# Shaping a minibinder against blasticidin-S deaminase

## The target and its site

Our target was blasticidin-S deaminase from Bacillota, an enzyme that inactivates the antibiotic blasticidin S.

Target sequence: MTFYEITNEDRELVLLALDKLSLTFDDGVYRHTVGAGLRCKNGRVYTGVNCDGIHGSCAEYIAIGLAVSSGEREFETIVAVHELAVNSVVPPCGNCRQMLFEYAPEIKVILNDDQGRLVKVGVKDLLPFAWRPVIVGQ

The binder was a 78-residue helical miniprotein.

Starting sequence: GRKRVGELMAKVKALSEKNGGEPYQVLANAKRRLGLNQVEYDAASDVLRDAIRAGIDDLEEIAEVLRKRLIEVIKEQQ

This is the structural model for those sequences.
């Protein structure tokens, strides 16, 4: 597994995701517990929070959806944060790993190691043997 | 007041020491877990952003700046 250097821009991306999450509400019916920060290769940042509910969406889907809807096509780094996680940063779920792999196979993902320190890895290392379409005759 | 901020900073320090995360990571669920309103959260976030940009990673140094800033903000709300 390749570990990439954490930059101050990466630390600021985590804080931007936390800032977005701080604006959310809990009305006793729906909770918005996860934020995401996405940095595109051109430097633009998109943030979102999860949609709660029986057919809700992870915060990473919301951030990617906002970026794509804004015309972005090239993504650099993504991070998710949870309001109950001790060190804030949480790994993407399996659905999000597959979505990120398909949309942005070179995207980097910010995580915590087992000591709570920030690390950055490629999404490919989070989904070994990822499902891929079988191409007949090749 | 000071007692509320003192209790808050004790929680931040204990979480950071127990889990070894970078100081700004202890703001997880800041409004709900730490009991901050939005004005207090925004002030805390600014302190942490300044620390990131300055390359300051010493927990005690950041915590002291945060404590002073939160005391100031809380007094302004009274």
């Amino acid at each position: 597994m390749t570990f990439y250097e954490i930059t101050n821009e990466d630390r600021e991306l985590v804080l931007l995701a936390l800032d977005k999450l701080s604006l959310t509400f809990d009305d006793g019916v729906y909770r918005h517990t996860v934020g995401a920060g996405l940095r595109c290769k051109n430097g633009r940042v998109y943030t979102g929070v999860n949609c709660d509910g029986i057919h809700g969406s992870c915060a990473e889907y919301i951030a990617i959806g906002l970026a794509v809807s804004s015309g972005e096509r090239e993504f650099e780094t993504i991070v998710a944060v949870h309001e109950l996680a001790v060190n804030s940063v949480v790994p993407p779920c399996g659905n999000c790993r597959q979505m990120l792999f398909e949309y942005a196979p070179e995207i980097k993902v910010i995580l915590n190691d087992d000591q709570g320190r920030l690390v950055k890895v490629g999404v490919k290392d989070l989904l070994p043997f990822a499902w891929r379409p079988v191409i007949v005759g090749q | 007041g000071r007692k509320r901020v003192g209790e808050l900073m004790a929680k931040v320090k204990a979480l950071s020491e127990k889990n070894g995360g970078e100081p700004y990571q202890v703001l997880a669920n800041a409004k709900r877990r730490l009991g901050l309103n939005q004005v207090e959260y925004d002030a805390a976030s600014d302190v942490l952003r300044d620390a990131i940009r300055a390359g300051i990673d010493d927990l005690e140094e950041i915590a002291e700046v945060l404590r002073k800033r939160l005391i100031e903000v809380i007094k302004e709300q009274q």

The site centred on a target helix, Asn8 to Leu23, where leucines sit among charged residues, and extended to the Glu83–Val89 loop and the strands around Asn112 and Leu118.

All structures and binding changes here were predicted by computer, and none was confirmed by measurement. A script chose the mutations, applying each set to the best design so far, the parent sequence.

## Along the binder's second and third helices

Design 1 combined Y24R and A28Q, and my prediction was much weaker binding than the parent sequence. Binder Tyr24 had rested against target Arg11 and Val14, while binder Ala28 only grazed the target. The variant could not be placed reliably. An arginine beside target Arg11 may have traded aromatic packing for charge repulsion.

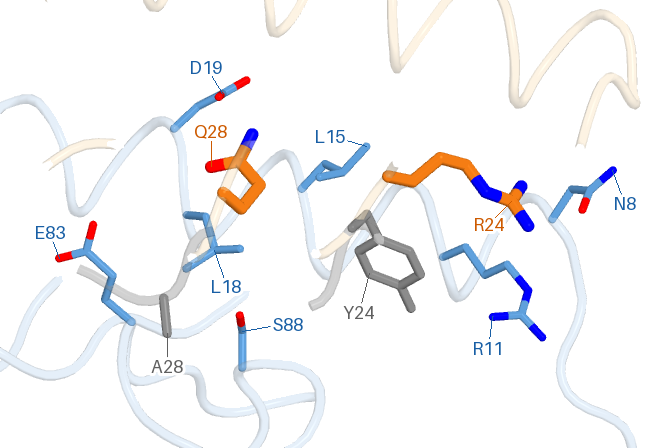
Y24R and A28Q near target Arg11, Leu15 and Leu18, with old side chains gray, new ones orange and target residues blue. In every panel, a dashed line is a polar contact in that particular model; the text goes by what most predictions agree on, which may be fewer bonds.

Design 2 carried R32K, G35K and G55D, and in simulations it was predicted to bind far less favorably. Binder Arg32 had formed a salt bridge with target Asp26, though close to the like-charged target Arg31. Neither glycine had a lasting contact. No dependable complex emerged, leaving the cause open.

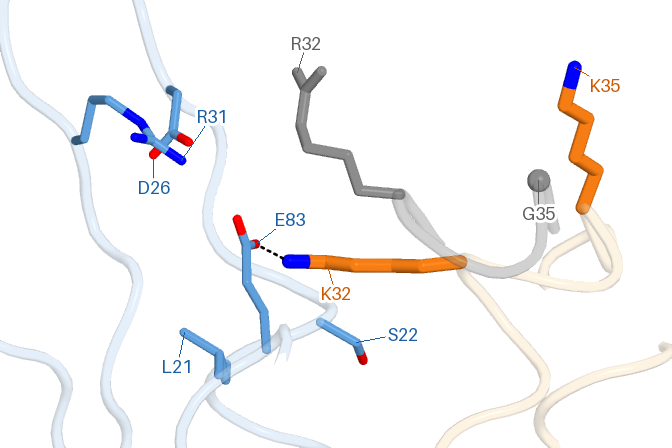
R32K and G35K with target Ser22, Asp26 and Arg31.

For design 3, with Y24L, R33K and R49Q, the model expected binding to fall sharply. Besides losing the tyrosine ring, it replaced binder Arg33, hydrogen-bonded to the backbone of target Leu84, and binder Arg49, paired with target Asp19. Glutamine cannot form that salt bridge, which perhaps contributed. The binding position became uncertain.

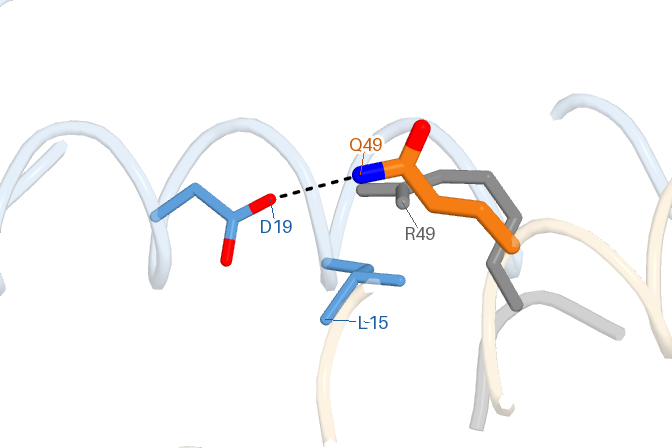
R49Q with target Leu15 and Asp19.

Design 4, N29D with I52K, was expected to bind much less tightly. Binder Asn29 had hydrogen-bonded to the backbone of target Glu83, and binder Ile52 had packed against target Asn8 and Arg11. The model found no convincing arrangement, possibly because each new charge would face a like charge.

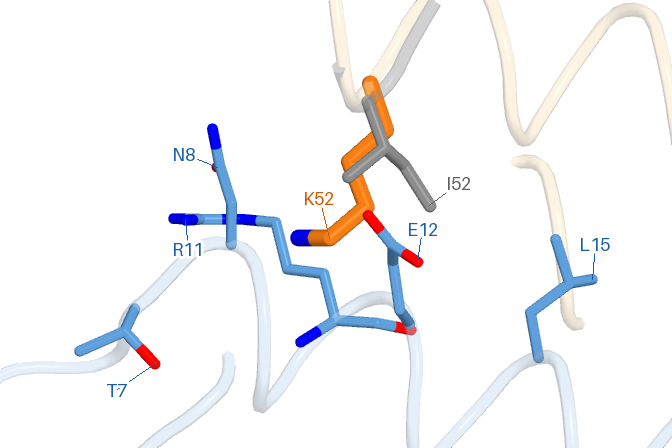
I52K, overlaid on the parent's pose, with target Asn8, Arg11, Glu12 and Leu15.

## Around the target's Glu83–Val89 loop

Design 5 set N19Q and G35K against the parent sequence, and the prediction was stronger binding. Binder Asn19 had leaned on target Val86; the longer glutamine hydrogen-bonded to the backbone of target Ala85. Binder Lys35 made no stable contact.

The binder also shifted. Its Gly21 backbone bonded to target Asn87 and its Lys31 paired with target Asp19, while its Gln25 gave up contacts with the loop. The extra reach may have helped, but it was not tested alone. Both mutations entered the parent sequence.

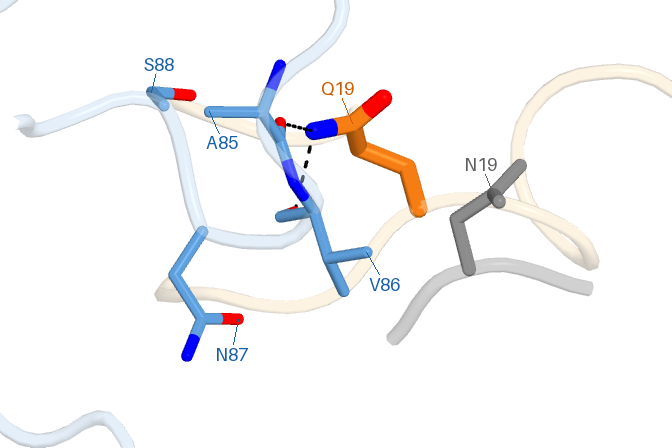
N19Q with target Ala85, Val86 and Asn87, the old binder overlaid on the new pose.

Given N29T, R33Q and L48F in design 6, predicted binding dropped steeply. Binder position 29 lost its hydrogen bond to target Ser88, and position 33 its faint touch on the loop. Binder Leu48 had packed against target Leu15, which the phenylalanine hardly reached, so a larger side chain did not mean better packing. The binder moved, and the parent sequence was kept.

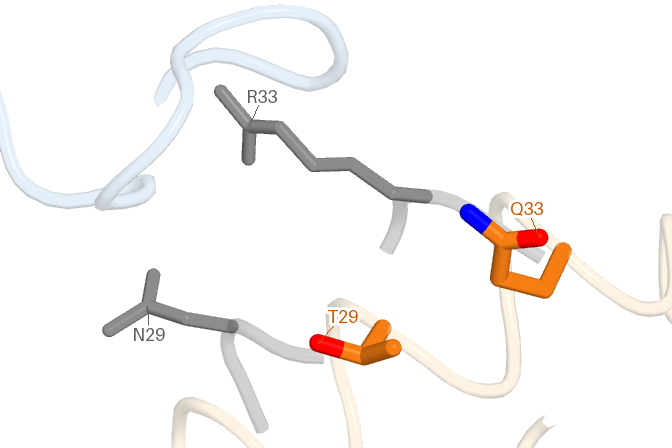
N29T and R33Q, the old binder overlaid on the new pose, with no target residue near enough to draw.

## The face of the target helix

For design 7, with R33A, R49Y and I52Y, my prediction was much weaker binding. Binder Ala33 made no lasting contact, while Tyr49 spread over target Leu15, Leu16 and Asp19, hydrogen-bonding to the last. But binder Tyr52 lost the isoleucine's packing on target Asn8, Glu12 and Leu15, and the shifted binder lost its Gln19 and Gly21 bonds to the loop. Those losses may have outweighed the gain.

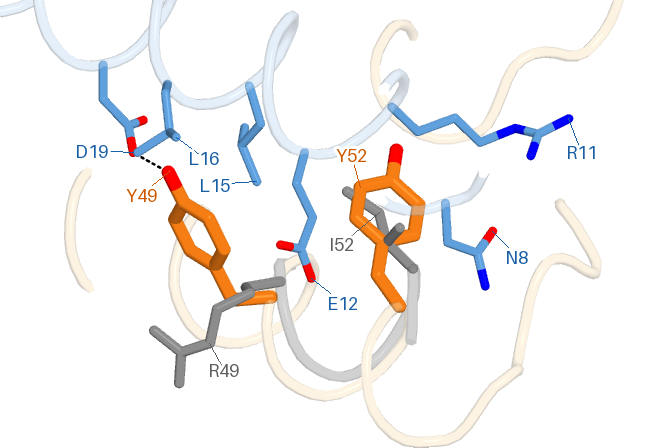
I52Y and R49Y with target Arg11, Leu15, Leu16 and Asp19.

Design 8, I52T with R53Q, was modelled as binding far less favorably and had no reliable placement. Threonine offers less nonpolar surface than isoleucine, and glutamine cannot keep the salt bridge between binder Arg53 and target Glu12. Either could have mattered.

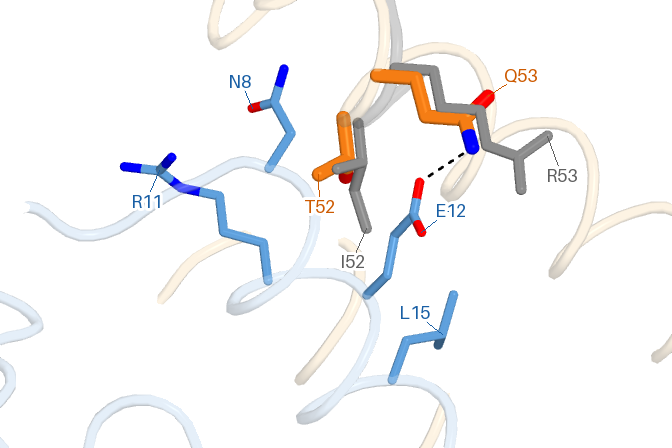
I52T and R53Q with target Asn8, Arg11, Glu12 and Leu15.

## The binder's second helix and neighbouring loop

For design 9, with A28I, R33Q and Q38K, the model expected a large fall in binding. Binder Ala28 had packed on target Leu18; isoleucine met target Leu15 instead. Binder position 33 lost its light contact, and position 38 still only brushed target Leu23. As the binder shifted, its Tyr24 left target Val14, suggesting that added bulk disturbed the fit.

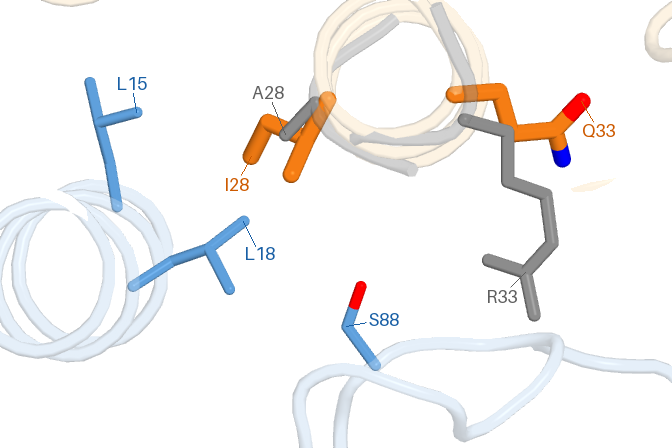
A28I and R33Q with target Leu15, Leu18 and Ser88, the old binder overlaid on the new pose.

Design 10, with G21L, A28G and N29E, was expected to bind much less tightly. These positions had bonded to target Asn87, packed on target Leu18 and bonded to target Ser88, respectively. In the shifted complex, none held a contact. Glycine's backbone freedom may have suited the loop, whereas glycine within a helix tends to destabilize it.

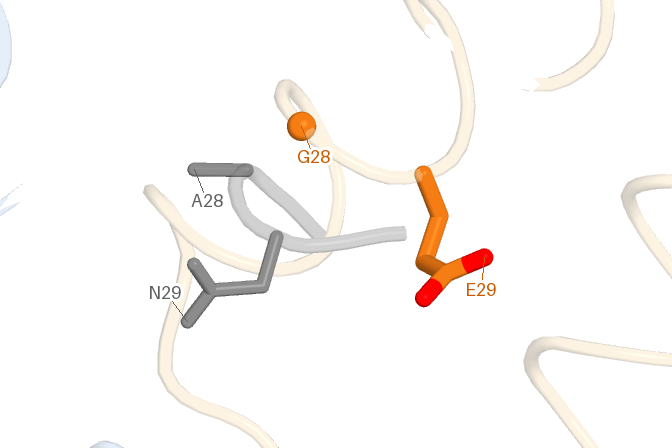
N29E and A28G, the old binder overlaid on the new pose, with no target residue near enough to draw.

## Contacts from target Arg11 to Ser22

Design 11 put Y24L, I52P and R53P against the parent sequence, and the prediction was far weaker binding, with no trustworthy complex. Binder Tyr24 had covered target Arg11, Val14 and Leu15. Consecutive prolines probably distorted the helix holding binder positions 52 and 53, and also removed the charge facing target Glu12.

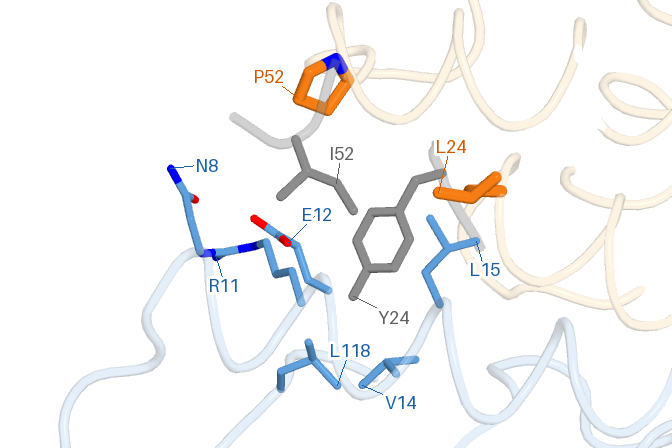
I52P and Y24L, overlaid on the parent's pose, with target Arg11, Glu12, Val14 and Leu15.

With E22V and Y41F in design 12, computed binding dropped heavily. Binder Glu22 had formed a salt bridge with target Arg11, and binder Tyr41 had hydrogen-bonded to target Asp19 and Ser22. The replacements lack the carboxylate and hydroxyl for those bonds, which may be why no clear binding position appeared.

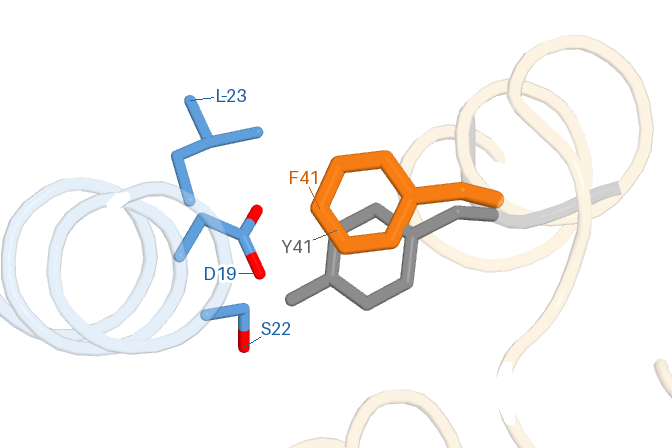
Y41F, overlaid on the parent's pose, with target Asp19, Ser22 and Leu23.

## The edges of the interface and beyond

For design 13, with R32K, D50E and D57L, my prediction was stronger binding. Binder position 32 gave up packing on target Leu21 and Ser22, and position 50 remained out of contact. Binder Leu57, unlike the aspartate, packed on target Arg11, whose long side chain offers nonpolar surface.

The binder shifted, bringing its Glu22 to target Arg117 and Leu118 while losing the earlier Gln19 and Gly21 bonds. Those bonds were evidently dispensable. No mutation could be credited alone, and all three joined the parent sequence. With both R32K and G35K now accepted, suspicion for design 2 fell on G55D, though the background differed.

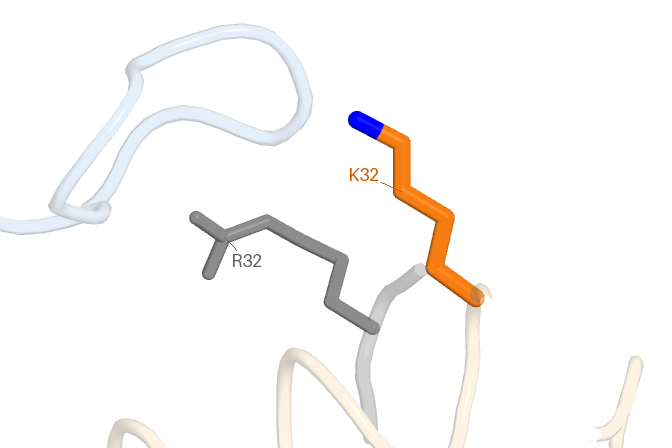
R32K, the old binder overlaid on the new pose, with no target residue near enough to draw.

Design 14, with G6E, K13L and L34M, was predicted to bind more favorably than the parent sequence. None of these positions held a target contact before or after, and some packing was lost elsewhere, so the contacts did not explain the gain. Replacing a helical glycine may have steadied the binder. This became the parent sequence.

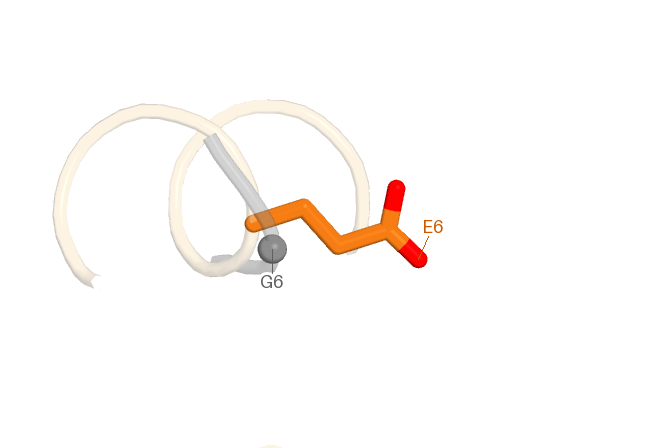
G6E, with no target residue near enough to draw.

## Between the target's helix, loop and strands

For design 15, with Y24N, A28L and I52G, the model expected binding to fall sharply. Binder Tyr24 now lay among target Val14, Leu18, Val89 and Leu118, hydrogen-bonding to target Asn112 and the Asn87 backbone. Asparagine seemed too small to fill that space. Glycine removed the side chain facing target Asn8 and Arg11, and leucine added bulk near target Ser88. The variant could not be positioned with confidence.

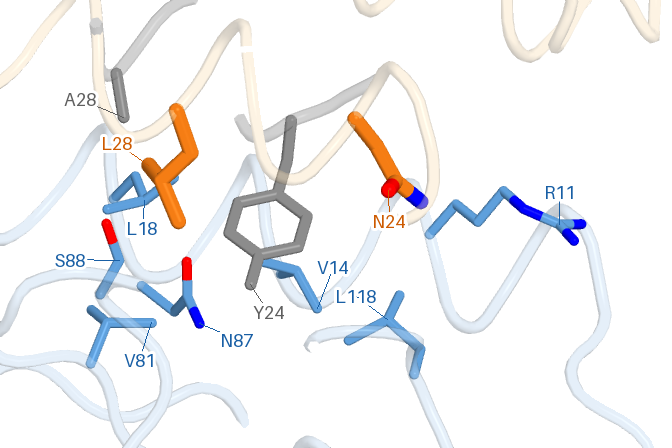
Y24N and A28L, overlaid on the parent's pose, with target Val14, Leu18, Asn87 and Leu118.

Design 16, A44I with E64K, was expected to bind less tightly. Neither position engaged the target before or after, so any effect seemed indirect. Binder Leu27 gained packing on target Leu15 and Leu18, but binder Glu22 lost contacts with target Arg117 and Leu118, and binder Gln38 lost its bond to target Ser22. The parent sequence stayed.

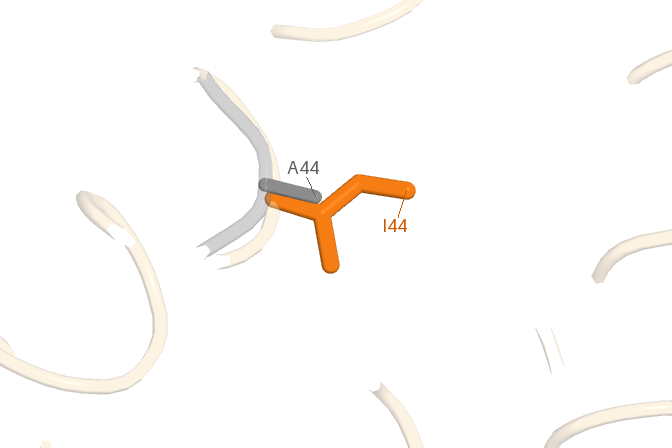
A44I, with no target residue near enough to draw.

## What this target wants from a binder

The best was design 14, carrying G6E, K13L, N19Q, R32K, L34M, G35K, D50E and D57L. It was predicted to bind far better than the start, through a confidently modelled interface.

Final sequence: GRKRVEELMAKVLALSEKQGGEPYQVLANAKKRMKLNQVEYDAASDVLREAIRAGILDLEEIAEVLRKRLIEVIKEQQ

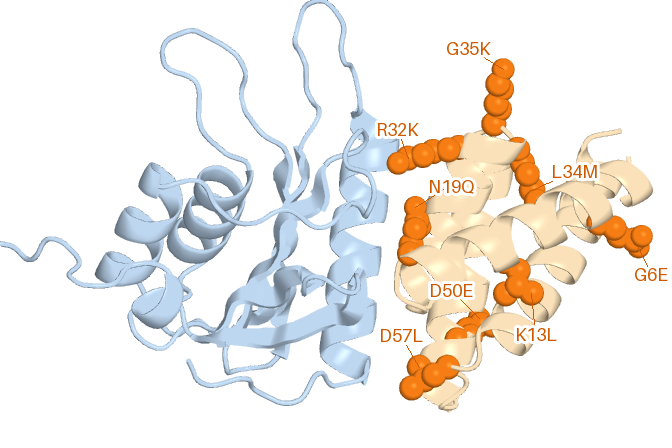
The final complex, with the target pale blue, the binder pale orange and changed side chains as orange spheres.

The predictions favored a hydrophobic centre: binder Tyr24 between the target's helix, loop and strands, Leu48 on target Leu15, and Ile52 and Leu57 against target Arg11. Around it, they favored complementary charges, with binder Glu22, Lys31, Arg49 and Arg53 meeting target Arg11, Glu83, Asp19 and Glu12, respectively. Polar side chains completed the fit: binder Tyr41 and Ser45 bonded to target Asp19, Gln38 to target Ser22, and Gln19 to the target loop's backbone.

Because mutations came in groups, individual blame remained an inference. Still, the predictions disfavored every design that replaced binder Tyr24, Ala28, Asn29, Arg33 or Ile52. They argued against helix-breaking residues, like charges facing each other and the removal of polar partners. The predicted gains came from keeping the central contacts while changing their surroundings.